Mutating a minibinder against a Marinomonas VOC domain-containing protein

Target sequence: MIKRFDGMVLTVSDVVRSQAFYKTVFNMEPITEGSCKGVRFEEQTIWLQSIGEELRHHALEGASHIVLLTILPPETLSEHFQSLQVELLEPPKDQGTFVMFLMHDLDRNLIAVKSLKQDD

Starting binder, 82 residues: PWWESIFGREPGPEDFDVYATKLYFGAERIVREYGEDSEEAYEDLREVIRRKVGLDDLRERLLAAFDESFAEAMRWWREENQ

The predicted pose of the binder on its target:
Amino acid sequence: MIKRFDGMVLTVSDVVRSQAFYKTVFNMEPITEGSCKGVRFEEQTIWLQSIGEELRHHALEGASHIVLLTILPPETLSEHFQSLQVELLEPPKDQGTFVMFLMHDLDRNLIAVKSLKQDD
Amino acid sequence: PWWESIFGREPGPEDFDVYATKLYFGAERIVREYGEDSEEAYEDLREVIRRKVGLDDLRERLLAAFDESFAEAMRWWREENQ
Repeated sequence: MIKRFDGMVLTVSDVVRSQAFYKTVFNMEPITEGSCKGVRFEEQTIWLQSIGEELRHHALEGASHIVLLTILPPETLSEHFQSLQVELLEPPKDQGTFVMFLMHDLDRNLIAVKSLKQDD
Repeated sequence: PWWESIFGREPGPEDFDVYATKLYFGAERIVREYGEDSEEAYEDLREVIRRKVGLDDLRERLLAAFDESFAEAMRWWREENQ
């Protein structure tokens, strides 16, 4: 039946700034398909909609929780976030096989990035 | 202060998205560190932008983006701390 998570719709205050944010911080590709804009990574899409354009009855800023997985080792990811001045909500959390980095996007949607530890 | 190092080299026109992103996180950090006392750090970082960004159009765009980011960070901080 269901094969995989294909994408989601995220409510933001400024679609173009949010595309730039997700490209800059996470190296996702900005896309446009018809009137819809978003970012794409691997085989998944985050569609970005302005407040008031969403198809649902209503959506609030900061209501979303996004969990991302990266194969970048925790030290590499930490250096990348530091180079961008990323303000983590708490110190990176060691959870055994991965380290978790927690931050906000431009609209205070919660983003958790899981970084897999490497065997060296 | 840590915000002095946000601008390593003079930004060019192609650097807007990167520096707007750094300034967004800078605003978040200022508000988290200082709360209601954030005004001095906010004005100091605005002055760093004025000094380090020579291109007039880029400077005004970055100031506008930073001002918006700071105002939004203060709004959220006040809502969380009431």

The site included the target's helical residues Arg17, Phe21 and Thr24, the stretch from Leu84 to Leu89, the segment from His104 to Arg108, and Glu61 in a loop. The binder met it mainly with helix 2 (Asp17 to Arg32) and helix 4 (around Glu68 to Glu80). All structures and binding effects here are model predictions, and experiments might disagree.

Each variant was compared with the parent sequence, meaning the best design up to that point. Mutations came in groups, so explanations are inferences.

The first variant changed arginine 32 to aspartate, serine 69 to glutamate, glutamate 72 to glutamine and glutamate 80 to phenylalanine. Arg32 had paired with target Glu87 and hydrogen-bonded to the nearby backbone, and Glu80 had paired with target Arg108. The predicted complex was far looser than the parent's. Both salt bridges vanished and Asp32 faced the like charge of target Glu87, probably outweighing a new bridge from Glu69 to target Arg17.

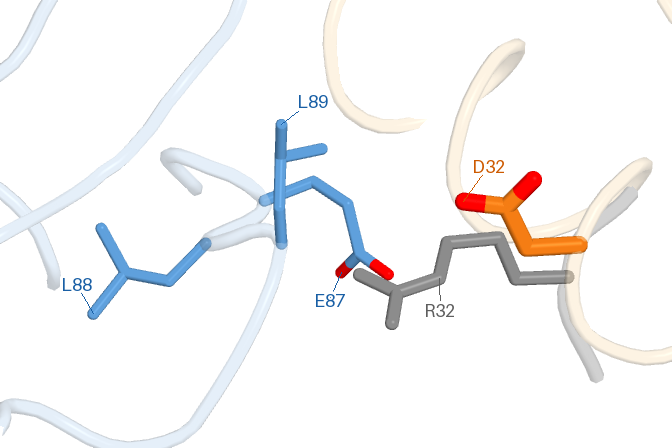
Arginine 32 to aspartate near target Glu87, Leu88 and Leu89, with the old side chain gray, the new one orange and target residues blue. In every panel, a dashed line is a polar contact in that particular model; only those that persist from model to model count as bonds in the text.

Next came isoleucine 6 to valine, alanine 20 to serine, arginine 32 to methionine and arginine 75 to glutamine. Ile6 had rested on target Gln85, and the arginines had paired with target Glu87 and Glu61. The binder was predicted to grip much more loosely. It had no reliable placement, plausibly because two charges complementing the target's acids were gone.

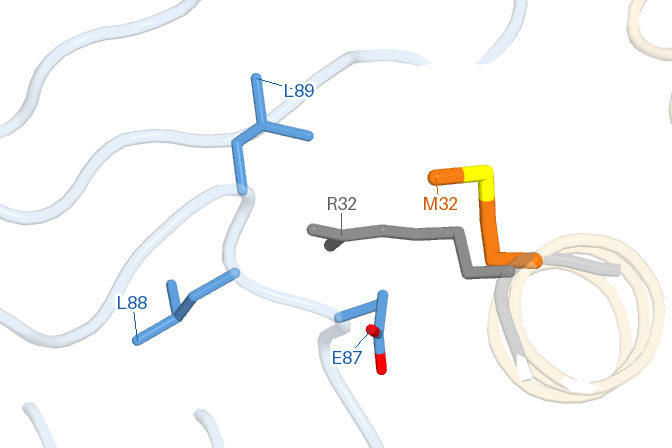
Arginine 32 to methionine near target Glu87, Leu88 and Leu89.

Another variant combined phenylalanine 25 to arginine with arginine 29 to tyrosine. Phe25 had lain against target Phe21 and Gln85 through Glu87, and Arg29 against target Glu87. Predicted binding was far weaker, with no convincing pose. A charged side chain probably suited the ring's largely nonpolar niche poorly.

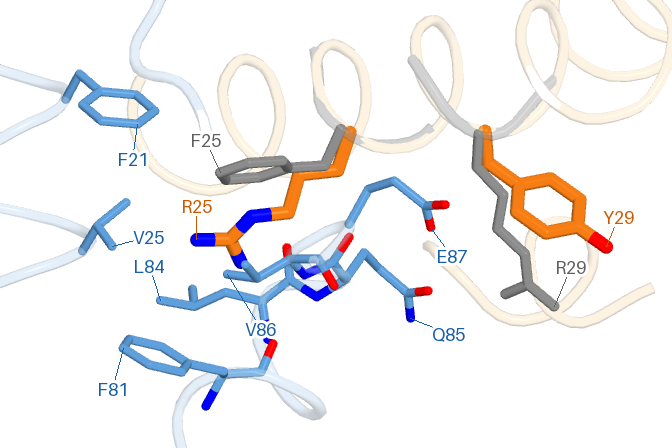
Phenylalanine 25 to arginine and arginine 29 to tyrosine, overlaid on the earlier pose near target Phe21 and Glu87.

Isoleucine 6 to leucine, alanine 65 to leucine and glutamate 68 to lysine followed. Ile6 had touched target Gln85, while Ala65 grazed target Arg17 and Glu68 formed a salt bridge with it. Predicted affinity stayed at baseline. Leu6 kept its contact and Leu65 leaned on target Arg17, perhaps offsetting the lost bridge and some lost helix 2 packing.

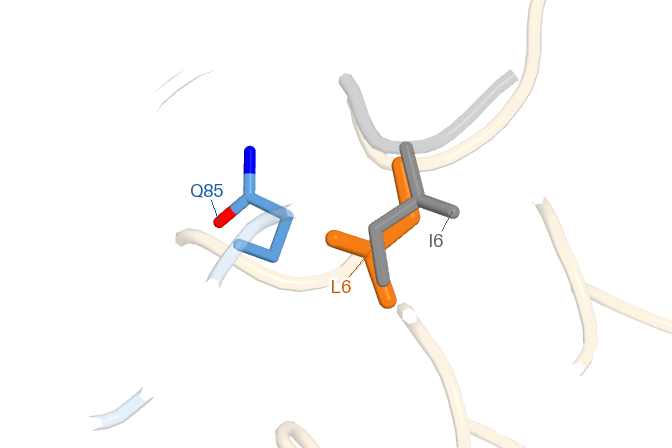
Isoleucine 6 to leucine beside target Gln85.

Phenylalanine 25 to arginine was then paired with arginine 75 to tryptophan and glutamate 80 to aspartate. The original residues had supplied the ring against target Phe21 and the bridges to target Glu61 and Arg108. The modelled interaction was badly undermined, and the binder's position became uncertain. Arg25 was again a suspect, as was losing the charge at 75.

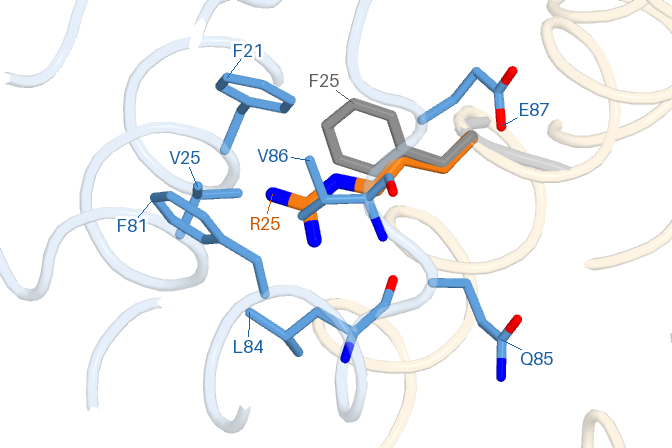
Phenylalanine 25 to arginine, overlaid on the earlier pose near target Phe21, Val25 and Val86.

The next mutations were arginine 32 to glutamine, glutamate 68 to histidine, arginine 75 to tyrosine and glutamate 80 to tryptophan. These positions had bridged to target Glu87, Arg17, Glu61 and Arg108, respectively. The complex was predicted to be much looser. Helix 4 found new hydrogen bonds to target Glu53, His57 and Glu61, but these apparently could not replace the charge pairs.

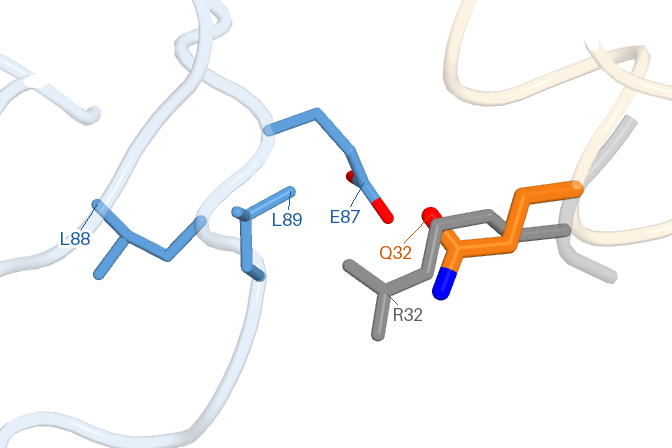
Arginine 32 to glutamine near target Glu87, Leu88 and Leu89.

Within helix 2, aspartate 17 to tyrosine, lysine 22 to tyrosine and phenylalanine 25 to isoleucine went in together. Asp17 had touched target Ala20, Lys22 target Leu84 and Gln85, and Phe25 target Phe21. The predicted grip was far looser, with no dependable pose. Isoleucine may have been a poor substitute for a flat ring, or the tyrosines may have crowded the interface.

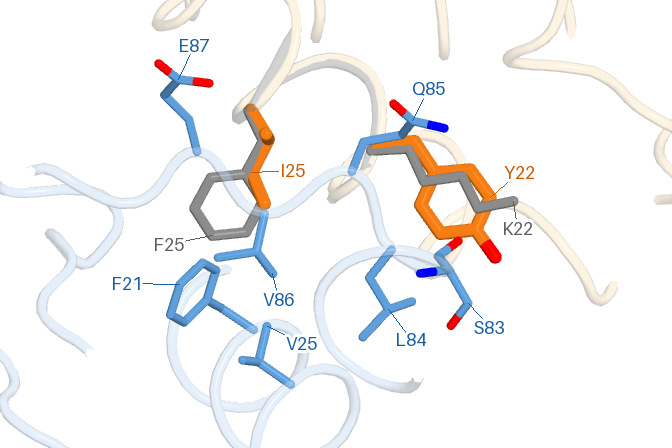
Phenylalanine 25 to isoleucine and lysine 22 to tyrosine, overlaid on the earlier pose near target Phe21, Leu84 and Gln85.

Alanine 20 to aspartate came with arginine 32 to lysine. Ala20 had only brushed target Arg17, whereas Arg32 engaged target Glu87 through Leu89. The binder was expected to bind much more loosely and had no settled placement. Since lysine kept the positive charge, an acid at the close-lying position 20 was a plausible cause.

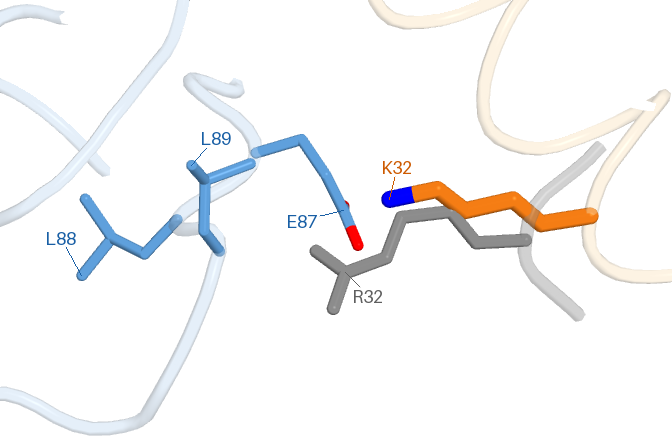
Arginine 32 to lysine near target Glu87, Leu88 and Leu89.

Then came arginine 29 to glutamate, arginine 32 to phenylalanine, alanine 65 to serine and arginine 75 to glutamate. Arg29 and Arg32 had met target Glu87, and Arg75 target Glu61. Predicted affinity fell sharply, and no trustworthy pose emerged. Putting acids opposite both target glutamates probably turned attraction into repulsion.

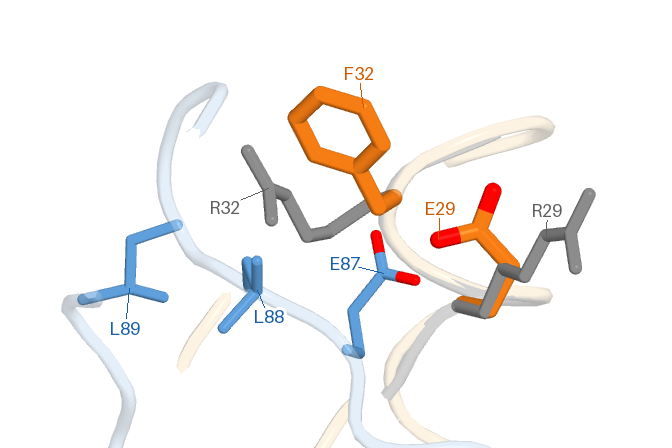
Arginine 32 to phenylalanine and arginine 29 to glutamate, overlaid on the earlier pose near target Glu87 through Leu89.

Phenylalanine 25 to tyrosine was combined with aspartate 37 to asparagine. Phe25 had sat between target Phe21 and Val86, while Asp37 lay in a loop without steady target contact. The predicted interaction was reinforced, and this became the parent sequence. Tyr25 kept the ring's contacts and added a hydrogen bond to the backbone of target His104. That was the likeliest source of the gain, although it was not tested alone and some neighboring packing was lost.

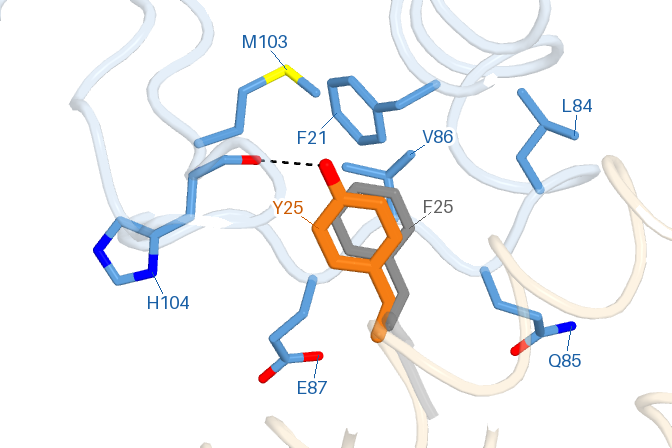
Phenylalanine 25 to tyrosine near target Phe21, Val86 and His104.

On this parent, arginine 29 to aspartate accompanied tryptophan 76 to aspartate. Arg29 had touched target Glu87, and Trp76 had covered target Glu61 and Arg108. The modelled complex was far looser and its arrangement uncertain. The variant gave up a broad ring and placed acids near target acids, either of which could have hurt.

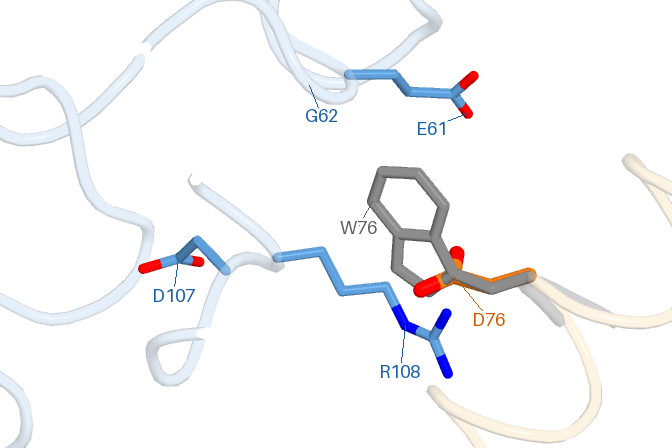
Tryptophan 76 to aspartate, overlaid on the earlier pose near target Glu61, Asp107 and Arg108.

The following variant carried aspartate 17 to arginine, lysine 22 to tyrosine, glutamate 79 to aspartate and glutamate 80 to glutamine. Asp17 had touched target Ala20, Lys22 had hydrogen-bonded to the backbone of target Ser83, and Glu80 had paired with target Arg108. The predicted grip was much looser, without a credible pose. Tyrosine may have fitted poorly at 22, and the new arginine may have repelled the target's own Arg17.

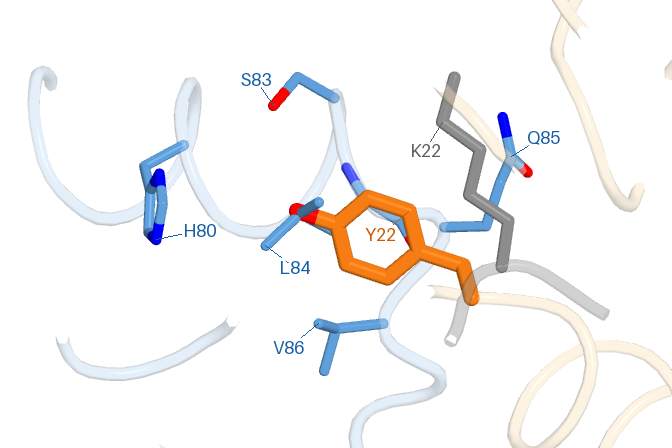
Lysine 22 to tyrosine, overlaid on the earlier pose near target Ser83, Leu84 and Gln85.

Next were tyrosine 24 to phenylalanine, arginine 32 to lysine, valine 48 to threonine and glutamate 80 to aspartate. Tyr24 had hydrogen-bonded to the backbone of target Asp105, Arg32 and Glu80 had their salt bridges, and Val48 had no steady target contact. The binder was predicted to bind more tightly, and all four mutations were carried forward. Phe24 still lay against target Asp105 and Leu106, and Lys32 still paired with target Glu87, but their backbone hydrogen bonds and the bridge from position 80 were absent. The contacts did not explain the gain. Still, Lys32 and Asp80 proved acceptable here despite appearing in weaker variants earlier.

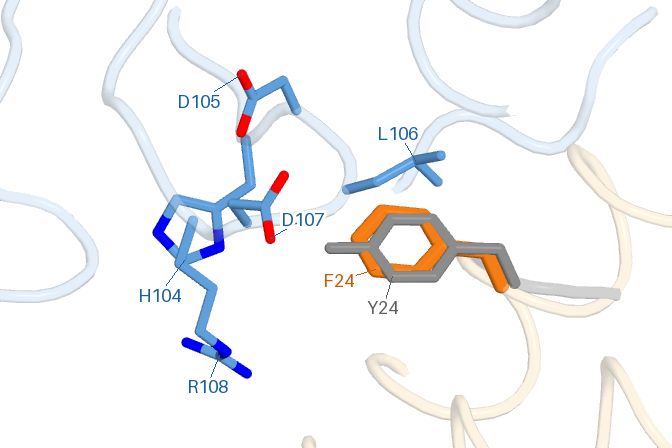
Tyrosine 24 to phenylalanine near target Asp105 and Leu106.

Threonine 21 to valine, glutamate 68 to lysine and glutamate 72 to lysine followed. Thr21 had touched target Phe21, Glu68 had paired with target Arg17, and Glu72 had sat near the like-charged target Glu61. Predicted affinity rose, making this the parent sequence. Val21 nestled against target Phe21, Thr24 and Val25. Lys72 bridged to target Asp107 and hydrogen-bonded to target Ser13 and the Leu106 backbone, while Lys68 made no lasting contact. Better nonpolar packing and the replacement of a repulsion with an attraction probably outweighed the bridges lost from binder positions 68 and 28.

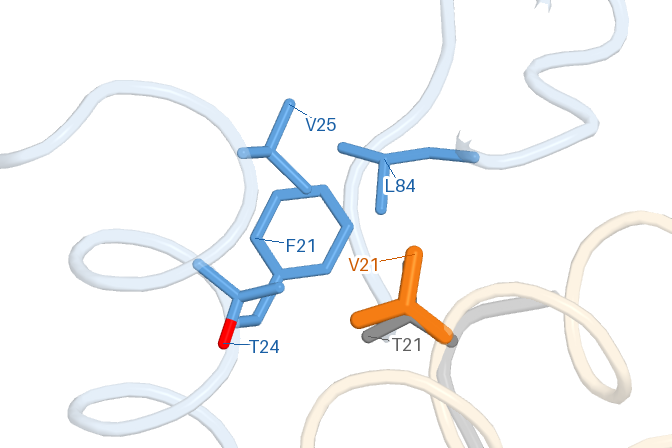
Threonine 21 to valine near target Phe21, Thr24 and Val25.

Another variant had glutamate 28 to methionine, lysine 52 to arginine and leucine 55 to aspartate. Only Glu28 had a steady target contact, a hydrogen bond to His104. The predicted interaction was essentially undisturbed, and the parent was kept. Met28 merely grazed target His104, suggesting that the hydrogen bond contributed little.

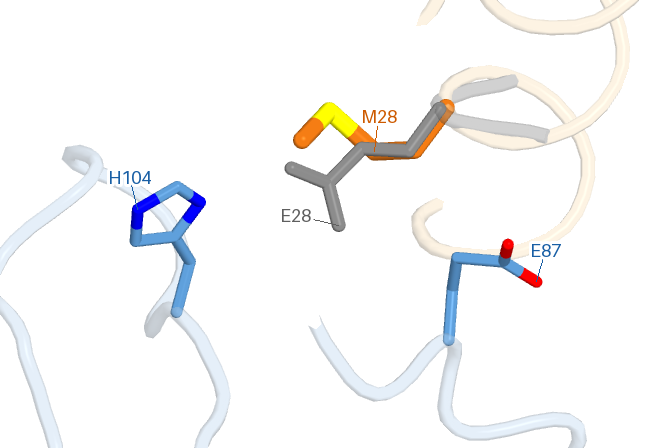
Glutamate 28 to methionine near target Glu87 and His104.

Phenylalanine 24 to tryptophan was tried with arginine 29 to lysine. Phe24 had rested on target Asp105 and Leu106, and Arg29 on target Glu87. The complex was predicted to be looser than the parent's. Lys29 gained hydrogen bonds to target Gln85, but Trp24 lost touch with target Asp105, and binder Phe16 with target Arg17. The larger ring may have shifted the helix.

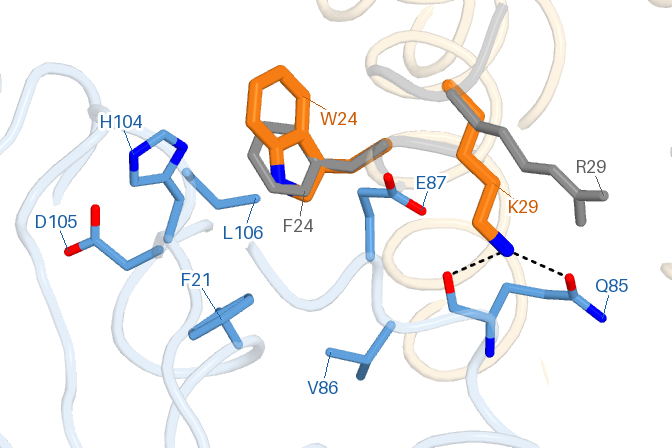
Phenylalanine 24 to tryptophan and arginine 29 to lysine near target Gln85, Glu87, Asp105 and Leu106.

The best design overall carried Val21, Phe24, Tyr25, Lys32, Asn37, Thr48, Lys68, Lys72 and Asp80, and its predicted binding was far better than the starting binder's. In its final, confident model, Asp80 did pair with target Arg108, and Asp17 with target Arg17.

Final sequence: PWWESIFGREPGPEDFDVYAVKLFYGAERIVKEYGENSEEAYEDLRETIRRKVGLDDLRERLLAAFDKSFAKAMRWWREDNQ

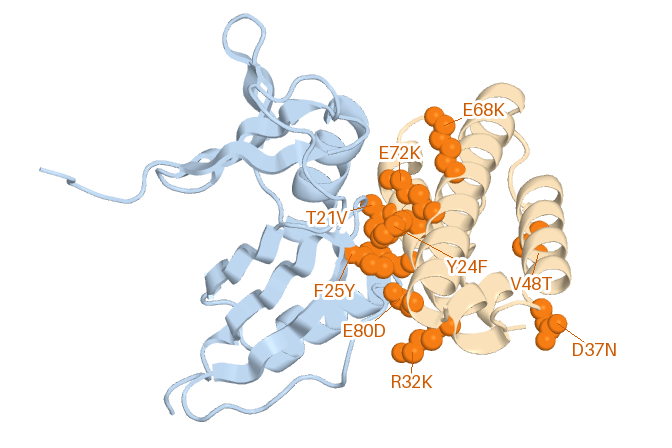
The final complex, with the target pale blue, the binder pale orange and side chains that differ from the start as orange spheres.

For this target, the predictions favored a largely nonpolar center on helix 2: valine at 21 against target Phe21 and Val25, a phenylalanine-sized ring at 24 against target Leu106, and tyrosine at 25 reaching the backbone of target His104. Around it they favored positive side chains at 29 and 32 for target Glu87, at 72 for target Asp107 and at 75 for target Glu61. The best design also kept Lys22, Trp76 and acids at 17 and 80, while positions 6, 28 and 68 appeared more forgiving. With the caveat that no mutation was tested alone, the predictions argued against losing the ring at 25, enlarging the one at 24, putting tyrosine at 22, removing the charge at 32 or 75, and placing acids opposite the target's glutamates.